An exposed β-strand sets a binder two chemical tasks at once: its backbone needs hydrogen-bonding partners, and its side chains, here a mix of aromatic, polar and charged groups, need neighbors that suit them. The target was a Bet v I/major latex protein domain from Crotonoideae, a member of the family named after the major birch pollen allergen. Everything said here about structure or binding came out of a computation; nothing was measured at the bench.

Target sequence: MELAGNLEADVELKSSANEFFKVFTIQRYLIPIASPDKVQHIFWETAGSVKLFTWKYTIDGKQEIFKEKTEIDEPNNAVTLTGVEGDPLEQYKSYKGTFTAIPKNSGALVKINLEYEKFKPSDAPPTKYLNFLISLVKDVDAYLVKR

Starting binder, the first parent sequence: MMTLKELLKELEEELKKGRTNKDLEELKDLSDNYPGIAYLKDDIFYAIQVFKNIRTGKYILVFVEQHEDSDDPEIYAIEITEEQYKLIKELMRQ

A model of the two together, with the target as the first chain:
């Protein structure tokens, strides 16, 4: 229990929940266009029913790589990225992000949930990754508004 | 030692003959496994995908290029060998 935790953030969007959800599920190739300073390269493959994505990105001036298993929960407008290997898993025993897009009267609300397990109780929670994801979501929203 | 860029350069003339109006979603519906990469370099968006067409059993390379100033991507689809399919998948991981 002390090692396991989660961080949450709510991000208000000007773009629609549907447009955002499409980018984060089936149109991820748009993300390097929307946020080139953060995400430079995406590789994906399917092994049976499993969707695997490998991200190359820059956080705090350092290039990192993250491989994850993507699960789409279309009825709930949610997509979950479960860490398989990469830089976050060198810092955390487990690392899983969920993005949920909620329609609003104007725009949308995106909930980010970042579940993790530390290696040691003294390790910090993944606040830098949460802040990175918040900023990435905002970049995608800005791209969707302007395109 | 060959890079993905070098391989695509070797296929450049064949790719030109494979210009298509099909969109990426239509091409993906022909396969249950379509590994690919996407990136932006020097203001040009690139996306490369490979898959096996489930109706014909043939291996397909899809190459997309879109300049920053254009609303219209250029999409190319060509048949490749199984050996090329495996090589491209490996090079995508690097």
């Amino acid at each position: 229990m002390e090692l396991a935790g989660n961080l949450e953030a709510d991000v208000e969007l000007k773009s629609s929940a549907n447009e955002f959800f499409k980018v984060f599920t089936i149109q991820r190739y748009l993300i390097p266009i929307a946020s080139p300073d953060k995400v430079q390269h995406i590789f994906w493959e399917t092994a049976g029913s499993v969707k695997l994505f490998t991200w190359k990105y820059t956080i705090d001036g350092k290039q990192e790589i993250f491989k994850e298993k993507t699960e789409i929960d279309e009825p709930n407008n949610a997509v979950t990225l479960t860490g398989v290997e990469g830089d976050p898993l060198e810092q955390y025993k487990s690392y899983k992000g969920t993005f949920t897009a909620i329609p609003k009267n104007s725009g949308a609300l995106v909930k980010i949930n970042l579940e993790y397990e530390k290696f040691k109780p003294s390790d910090a929670p993944p606040t830098k990754y949460l802040n990175f994801l918040i900023s990435l979501v905002k970049d995608v929203d800005a791209y969707l508004v302007k395109r | 030692m060959m890079t993905l860029k070098e391989l695509l350069k070797e296929l450049e003339e064949e790719l030109k003959k494979g210009r298509t109006n099909k969109d990426l979603e239509e091409l993906k519906d022909l396969s249950d496994n379509y590994p690919g990469i996407a990136y932006l370099k020097d203001d040009i968006f690139y996306a490369i995908q490979v898959f096996k067409n489930i109706r014909t059993g043939k291996y397909i390379l899809v190459f997309v290029e879109q300049h920053e100033d254009s609303d219209d991507p250029e999409i190319y689809a060509i048949e490749i060998t199984e050996e090329q399919y495996k090589l491209i998948k490996e090079l995508m991981r690097q």

In the starting model, the binder laid its first strand, residues 33 to 39, along the target strand running from His41 to Thr46. The backbones of binder Gly36 and Ala38 paired with those of target Trp44 and Ile42. Binder Phe45 sat against a greasy helical patch of the target, Tyr29 and Ile33. From the binder's last helix, Met92 touched target Phe43, and Arg93 formed a salt bridge with target Glu45.

**Mutant 1: position 92**

The change was methionine 92 to phenylalanine, and swapping it in was predicted to leave a weaker binder of the target. In the parent sequence, Met92 rested on target Phe43 from the last helix. With phenylalanine there, the model reached no docked arrangement it could trust. The bulkier, stiffer aromatic ring may have fitted poorly. The change was dropped.

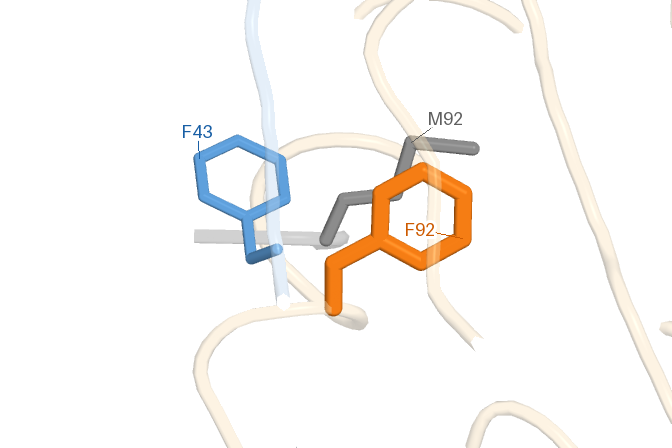
Methionine 92 to phenylalanine, with the old side chain in gray, the new one in orange and the target's Phe43 in blue. Only one of the repeated predictions is pictured each time, with dashes for its possible hydrogen bonds; some don't hold up in repeat predictions, and the text doesn't count them.

**Mutant 2: position 37**

Our model suggested that isoleucine 37 to methionine hindered recognition of the target. Ile37, in the middle of the binder's first strand, had lain against target His41, Ile42 and Phe43. The methionine version gave no reliable pose, so its contacts could not be read. Both side chains are nonpolar and similar in size, and the contacts did not explain the loss. The parent sequence stayed.

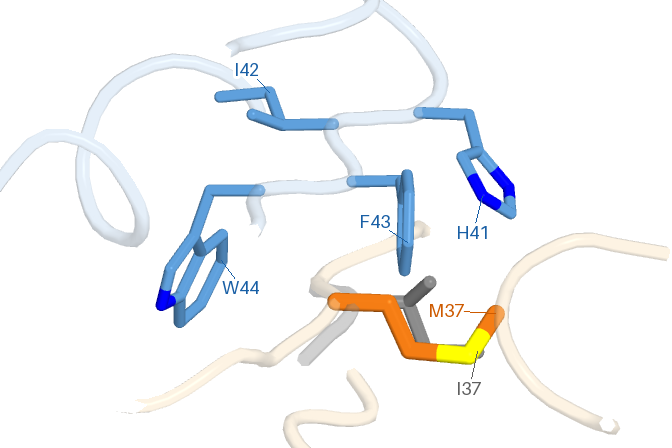
Isoleucine 37 to methionine, shown with the target's His41, Ile42, Phe43 and Trp44.

**Mutant 3: position 37 again**

It would seem, from the prediction, that isoleucine 37 to tyrosine left affinity for the target where it was. Tyr37 kept the contacts with target His41 and Phe43 but lost Ile42, and the whole pose shifted. Binder Leu40 gained target Tyr29 and Ile33, while the backbone pairing of binder Ala38 with target Ile42 disappeared. These gains and losses may have offset one another. The change was not carried forward.

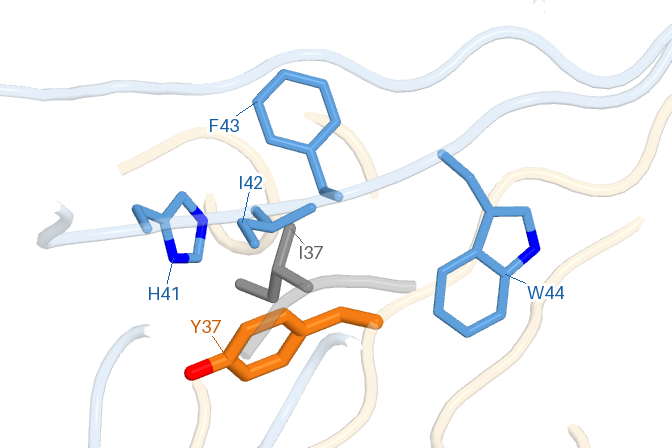
Isoleucine 37 to tyrosine, shown with the target's His41, Ile42, Phe43 and Trp44.

**Mutant 4: position 38**

With alanine 38 to tyrosine, predicted binding came out weaker than for the parent sequence. Ala38 was a small strand residue touching target Tyr29 and Trp44, its backbone paired with that of target Ile42. No dependable pose emerged for the mutant. Tyrosine is far larger than alanine, so crowding between those two aromatic residues was a likely cause. Alanine was kept.

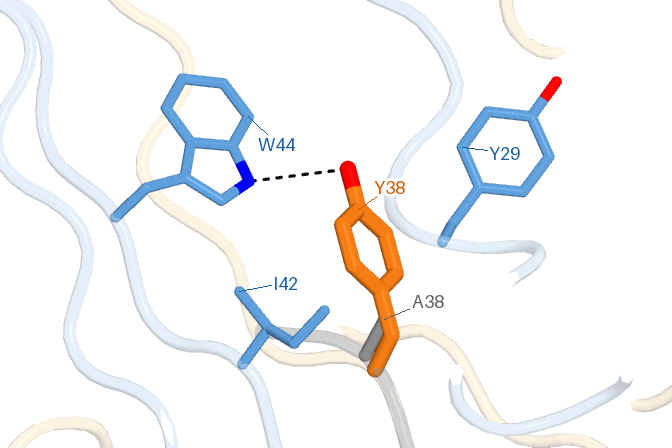
Alanine 38 to tyrosine, shown with the target's Tyr29, Ile42 and Trp44.

**Mutant 5: position 36**

Glycine 36 to tryptophan vs. the parent sequence: weaker, by prediction. Gly36 had no side chain, and its contribution was backbone pairing with target Trp44. Tryptophan brought the largest side chain of all to that spot, and the model could no longer place the binder with confidence. Sheer bulk probably disturbed the close approach of the strands. The change was set aside.

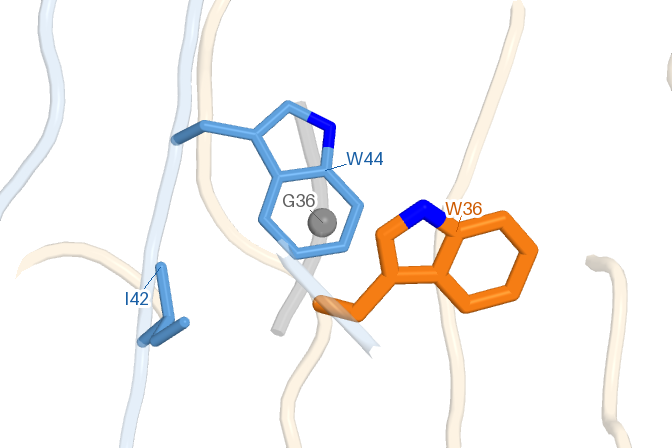
Glycine 36 to tryptophan, laid onto the earlier design's pose, with the target's Ile42 and Trp44.

**Mutant 6: position 92 again**

Swapping in methionine 92 to valine was expected to leave the binder a weaker binder of the target. Met92 still touched target Phe43 in the parent sequence; the valine mutant had no trustworthy pose. Valine is nonpolar too but shorter, and may have filled the space beside the phenylalanine less well. Methionine remained.

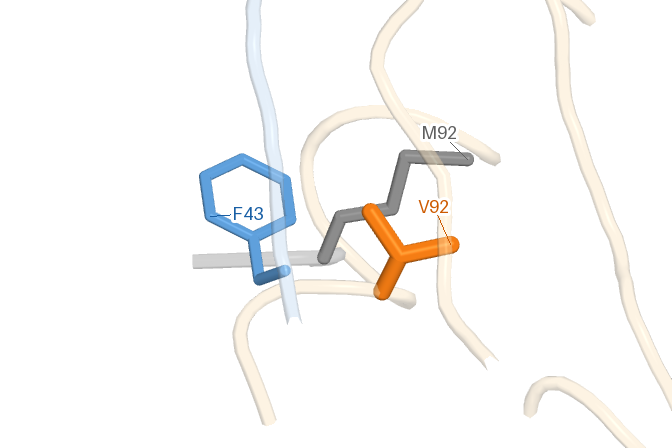
Methionine 92 to valine, shown with the target's Phe43.

**Mutant 7: position 45**

Our model suggested that phenylalanine 45 to alanine enhanced recognition of the target. On the binder's second strand, Phe45 had covered target Tyr29 and Ile33; Ala45 touched only Ile33. Nearby, binder Leu40 gained target Pro32 and Ile33, and the backbone of binder Tyr34 bonded to target Thr46, though Tyr34 no longer packed against Trp44. Removing a large ring may have made room for Leu40. This mutant became the new parent sequence.

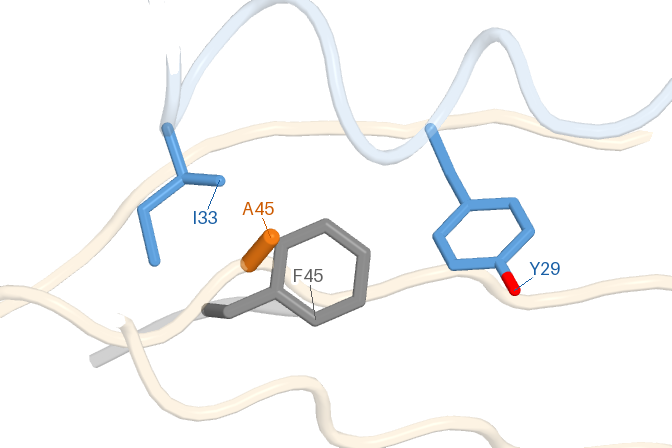
Phenylalanine 45 to alanine, shown with the target's Tyr29 and Ile33.

**Mutant 8: position 33**

It would seem, on the computed result, that asparagine 33 to valine left affinity for the target much lower. Asn33, at the start of the binder's first strand, made only slight contact with target Thr46. The mutant's pose could not be trusted. Valine cannot replace asparagine's polar side chain, but so light a contact did not account for so large a drop. The parent sequence stood.

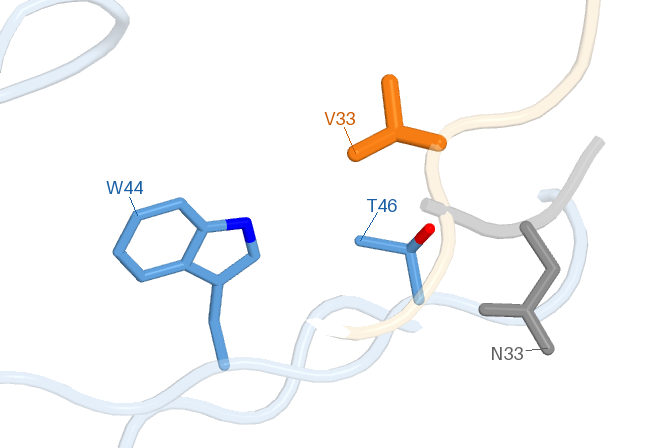
Asparagine 33 to valine, laid onto the earlier design's pose, with the target's Trp44 and Thr46.

**Mutant 9: position 43**

With aspartate 43 to tyrosine, binding was predicted to come out weaker than for the parent sequence. Asp43 lay in a binder loop, just grazing target Ile33. Tyr43 found no lasting contact with the target, although binder Asn33 gained a hydrogen bond to Thr46. The contacts offered no clear reason for the decline. Aspartate was retained.

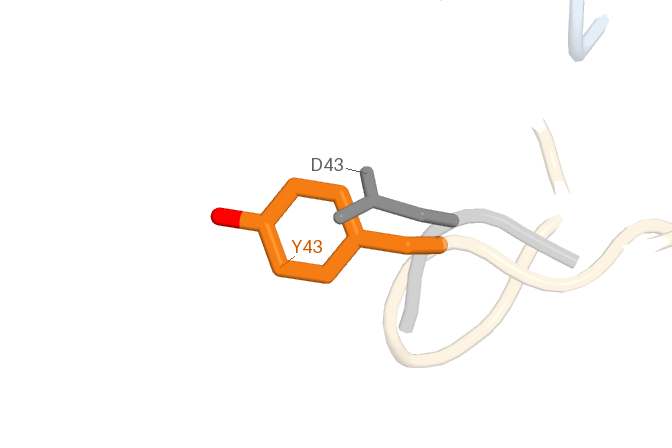
Aspartate 43 to tyrosine, with no target residue close enough to be drawn.

**Mutant 10: position 92, a third time**

Methionine 92 to isoleucine vs. the parent sequence: equivalent, as modelled. Ile92 held the same contact with target Phe43, and binder Tyr34 settled against target Trp44. Isoleucine is nonpolar and close to methionine in size, which probably explains why it could stand in. With no predicted gain, the parent sequence was left unchanged.

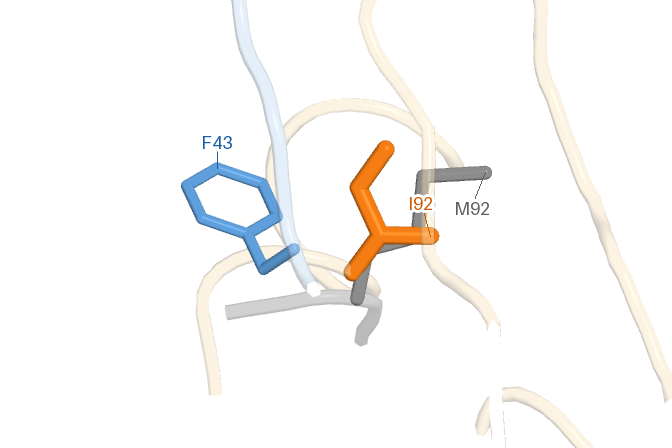
Methionine 92 to isoleucine, shown with the target's Phe43.

**Mutant 11: position 32**

Swapping in aspartate 32 to proline was predicted to leave the binder a weaker binder of the target. Asp32, in the loop leading into the first strand, paired backbone to backbone with target Gly48. Pro32 gave that up and made a backbone hydrogen bond to target Thr46 instead. Proline's backbone can form fewer hydrogen bonds than other residues, which may have been the cost. Aspartate stayed.

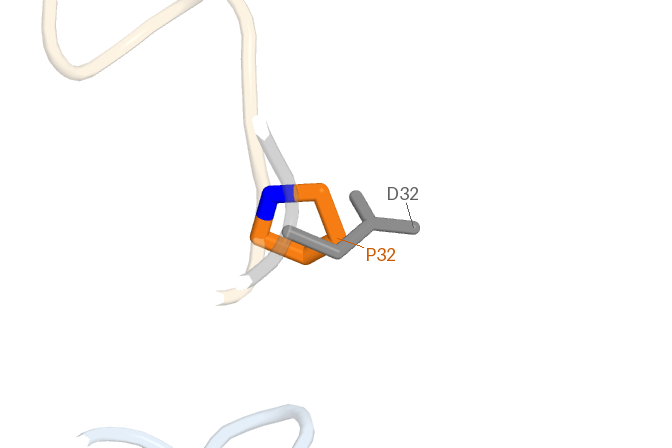
Aspartate 32 to proline, with no target residue close enough to be drawn.

**Mutant 12: position 36 again**

Our model suggested that glycine 36 to proline severely hindered recognition of the target. Gly36 was still pairing its backbone with that of target Trp44, and the proline mutant yielded no believable pose. The same backbone limitation probably mattered here, in the middle of the strand pairing. Glycine was kept.

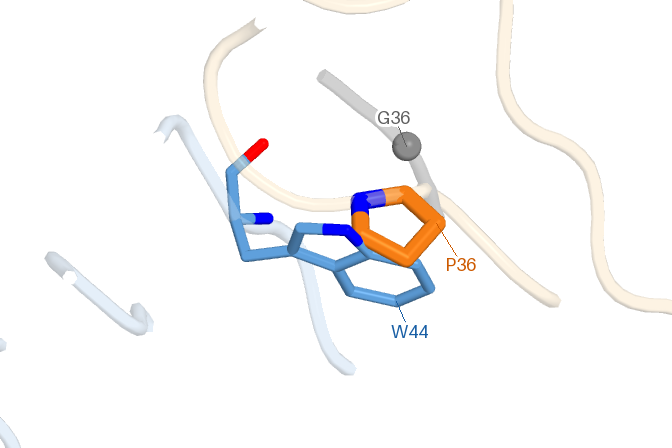
Glycine 36 to proline, laid onto the earlier design's pose, with the target's Trp44.

**Mutant 13: position 49**

It would seem, by prediction, that glutamine 49 to histidine left affinity for the target far lower. Gln49, on the second strand, lay against target Trp44; with histidine the model lost confidence in the docking. Both side chains are polar, and the contacts did not show why one failed to replace the other. The change was discarded.

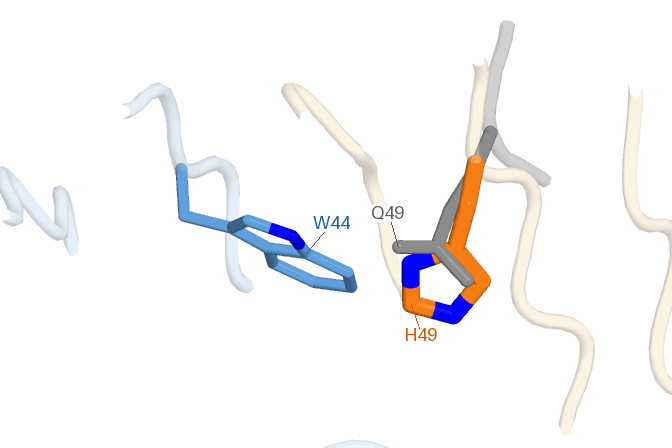
Glutamine 49 to histidine, shown with the target's Trp44.

**Mutant 14: position 68**

With glutamate 68 to arginine, predicted binding came out stronger than for the parent sequence. Glu68, in a binder loop, had rested on target Ile33. Arg68 did the same, and its side chain also hydrogen-bonded to the backbone of Ile33. Binder Gln66 gained a hydrogen bond and packing with target Tyr29, while Leu40 lost Pro36. Arginine's longer side chain may have helped it make both contacts. This became the parent sequence.

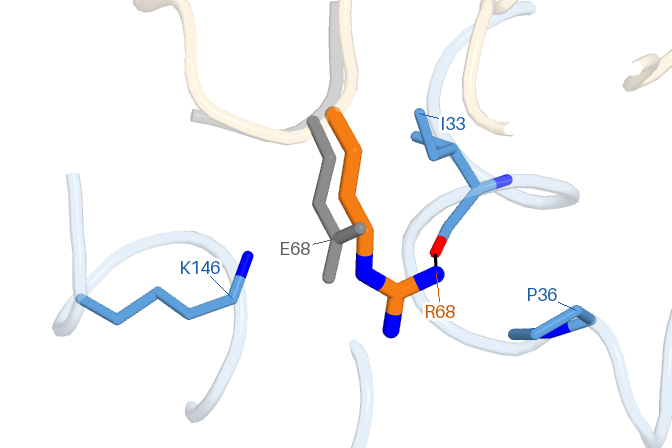
Glutamate 68 to arginine, shown with the target's Ile33, Pro36 and Lys146.

**Mutant 15: position 35**

Proline 35 to valine vs. the parent sequence: stronger, and by a large predicted margin. Pro35 had touched only target Glu45 from the first strand; Val35 touched both Glu45 and Phe43. Binder Leu40 regained target Pro36, while Asn33 lost its contact with Thr46 and Tyr34 its backbone bond to Trp44. Valine's added nonpolar contact with Phe43 probably helped, though it seems modest beside so large a gain. The change was carried forward.

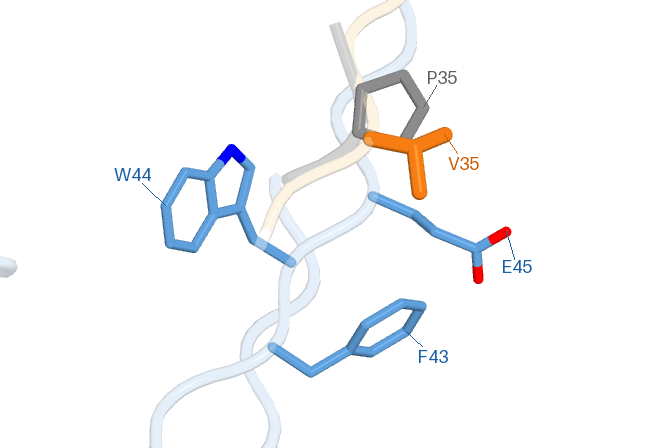
Proline 35 to valine, shown with the target's Phe43, Trp44 and Glu45.

**Mutant 16: position 45 again**

Swapping in alanine 45 to histidine was predicted to leave the binder a far weaker binder of the target. His45 hydrogen-bonded to and packed against target Tyr29, but the pose shifted. Binder Leu24 lost Tyr29, Glu25 lost Ile26 and Val35 lost Phe43. New contacts from Leu40, Met92 and Arg93 evidently did not compensate. The larger side chain may have forced the binder out of place. Alanine stayed.

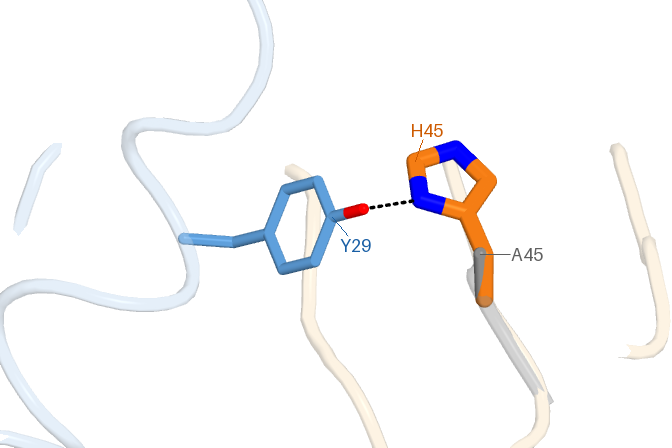
Alanine 45 to histidine, with the old binder laid onto the new pose and the target's Tyr29 shown.

**Mutant 17: position 33 again**

Our model suggested that asparagine 33 to valine, now tried in the improved parent sequence, strongly hindered recognition of the target. Val33 packed on target Trp44 and made a backbone bond to Thr46. Elsewhere, however, the binder lost Asp32's backbone pairing with Gly48, Gln49's hydrogen bond to Trp44 and Asp71's salt bridge with Arg147. Losing those polar contacts may have outweighed the nonpolar gain. Asparagine was kept.

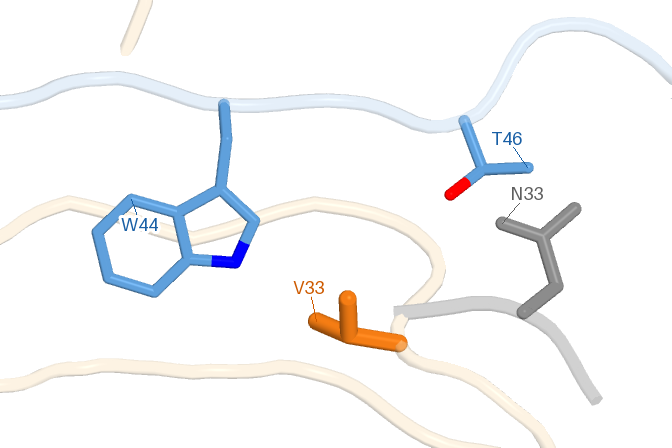
Asparagine 33 to valine, with the old binder laid onto the new pose and the target's Trp44 and Thr46 shown.

**The best design**

The mutant with valine 35 remained the best of all. It combined three changes to the starting binder, phenylalanine 45 to alanine, glutamate 68 to arginine and proline 35 to valine, and was predicted to bind far more strongly than the start.

Final design: MMTLKELLKELEEELKKGRTNKDLEELKDLSDNYVGIAYLKDDIAYAIQVFKNIRTGKYILVFVEQHRDSDDPEIYAIEITEEQYKLIKELMRQ

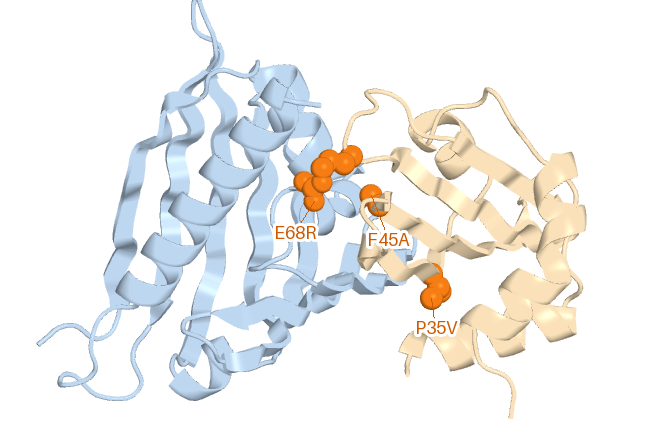
The whole final complex, with the target in pale blue, the binder in pale orange and the side chains that differ from the start as orange spheres.

**What this target wants from a binder**

The predictions favored a strand that pairs closely with target residues 42 to 46. Position 36 wanted glycine: both tryptophan and proline were predicted to weaken binding. Position 38 favored small alanine over tyrosine, and position 35 favored valine over proline, beside Phe43 and Glu45.

Against the target's Tyr29 and Ile33, position 45 wanted a small side chain; alanine was predicted to beat both phenylalanine and histidine. Position 68 favored arginine over glutamate. Near Phe43, position 92 accepted methionine or isoleucine, but not valine or phenylalanine, although these were tried in different parent sequences.

Polar residues mattered at the margins. Asparagine 33 was preferred to valine in two backgrounds, and glutamine 49 to histidine. Aspartate was favored over proline at 32 and over tyrosine at 43. Position 37 gave no simple rule, since tyrosine matched isoleucine while methionine did not. The salt bridges from Arg93 to target Glu45 and from Asp71 to target Arg147 looked worth keeping, but neither residue was itself changed.

The things to avoid, as far as these predictions go, were bulk at 36, 38 and 45, proline where the backbone pairs with the target, and a nonpolar residue at 33.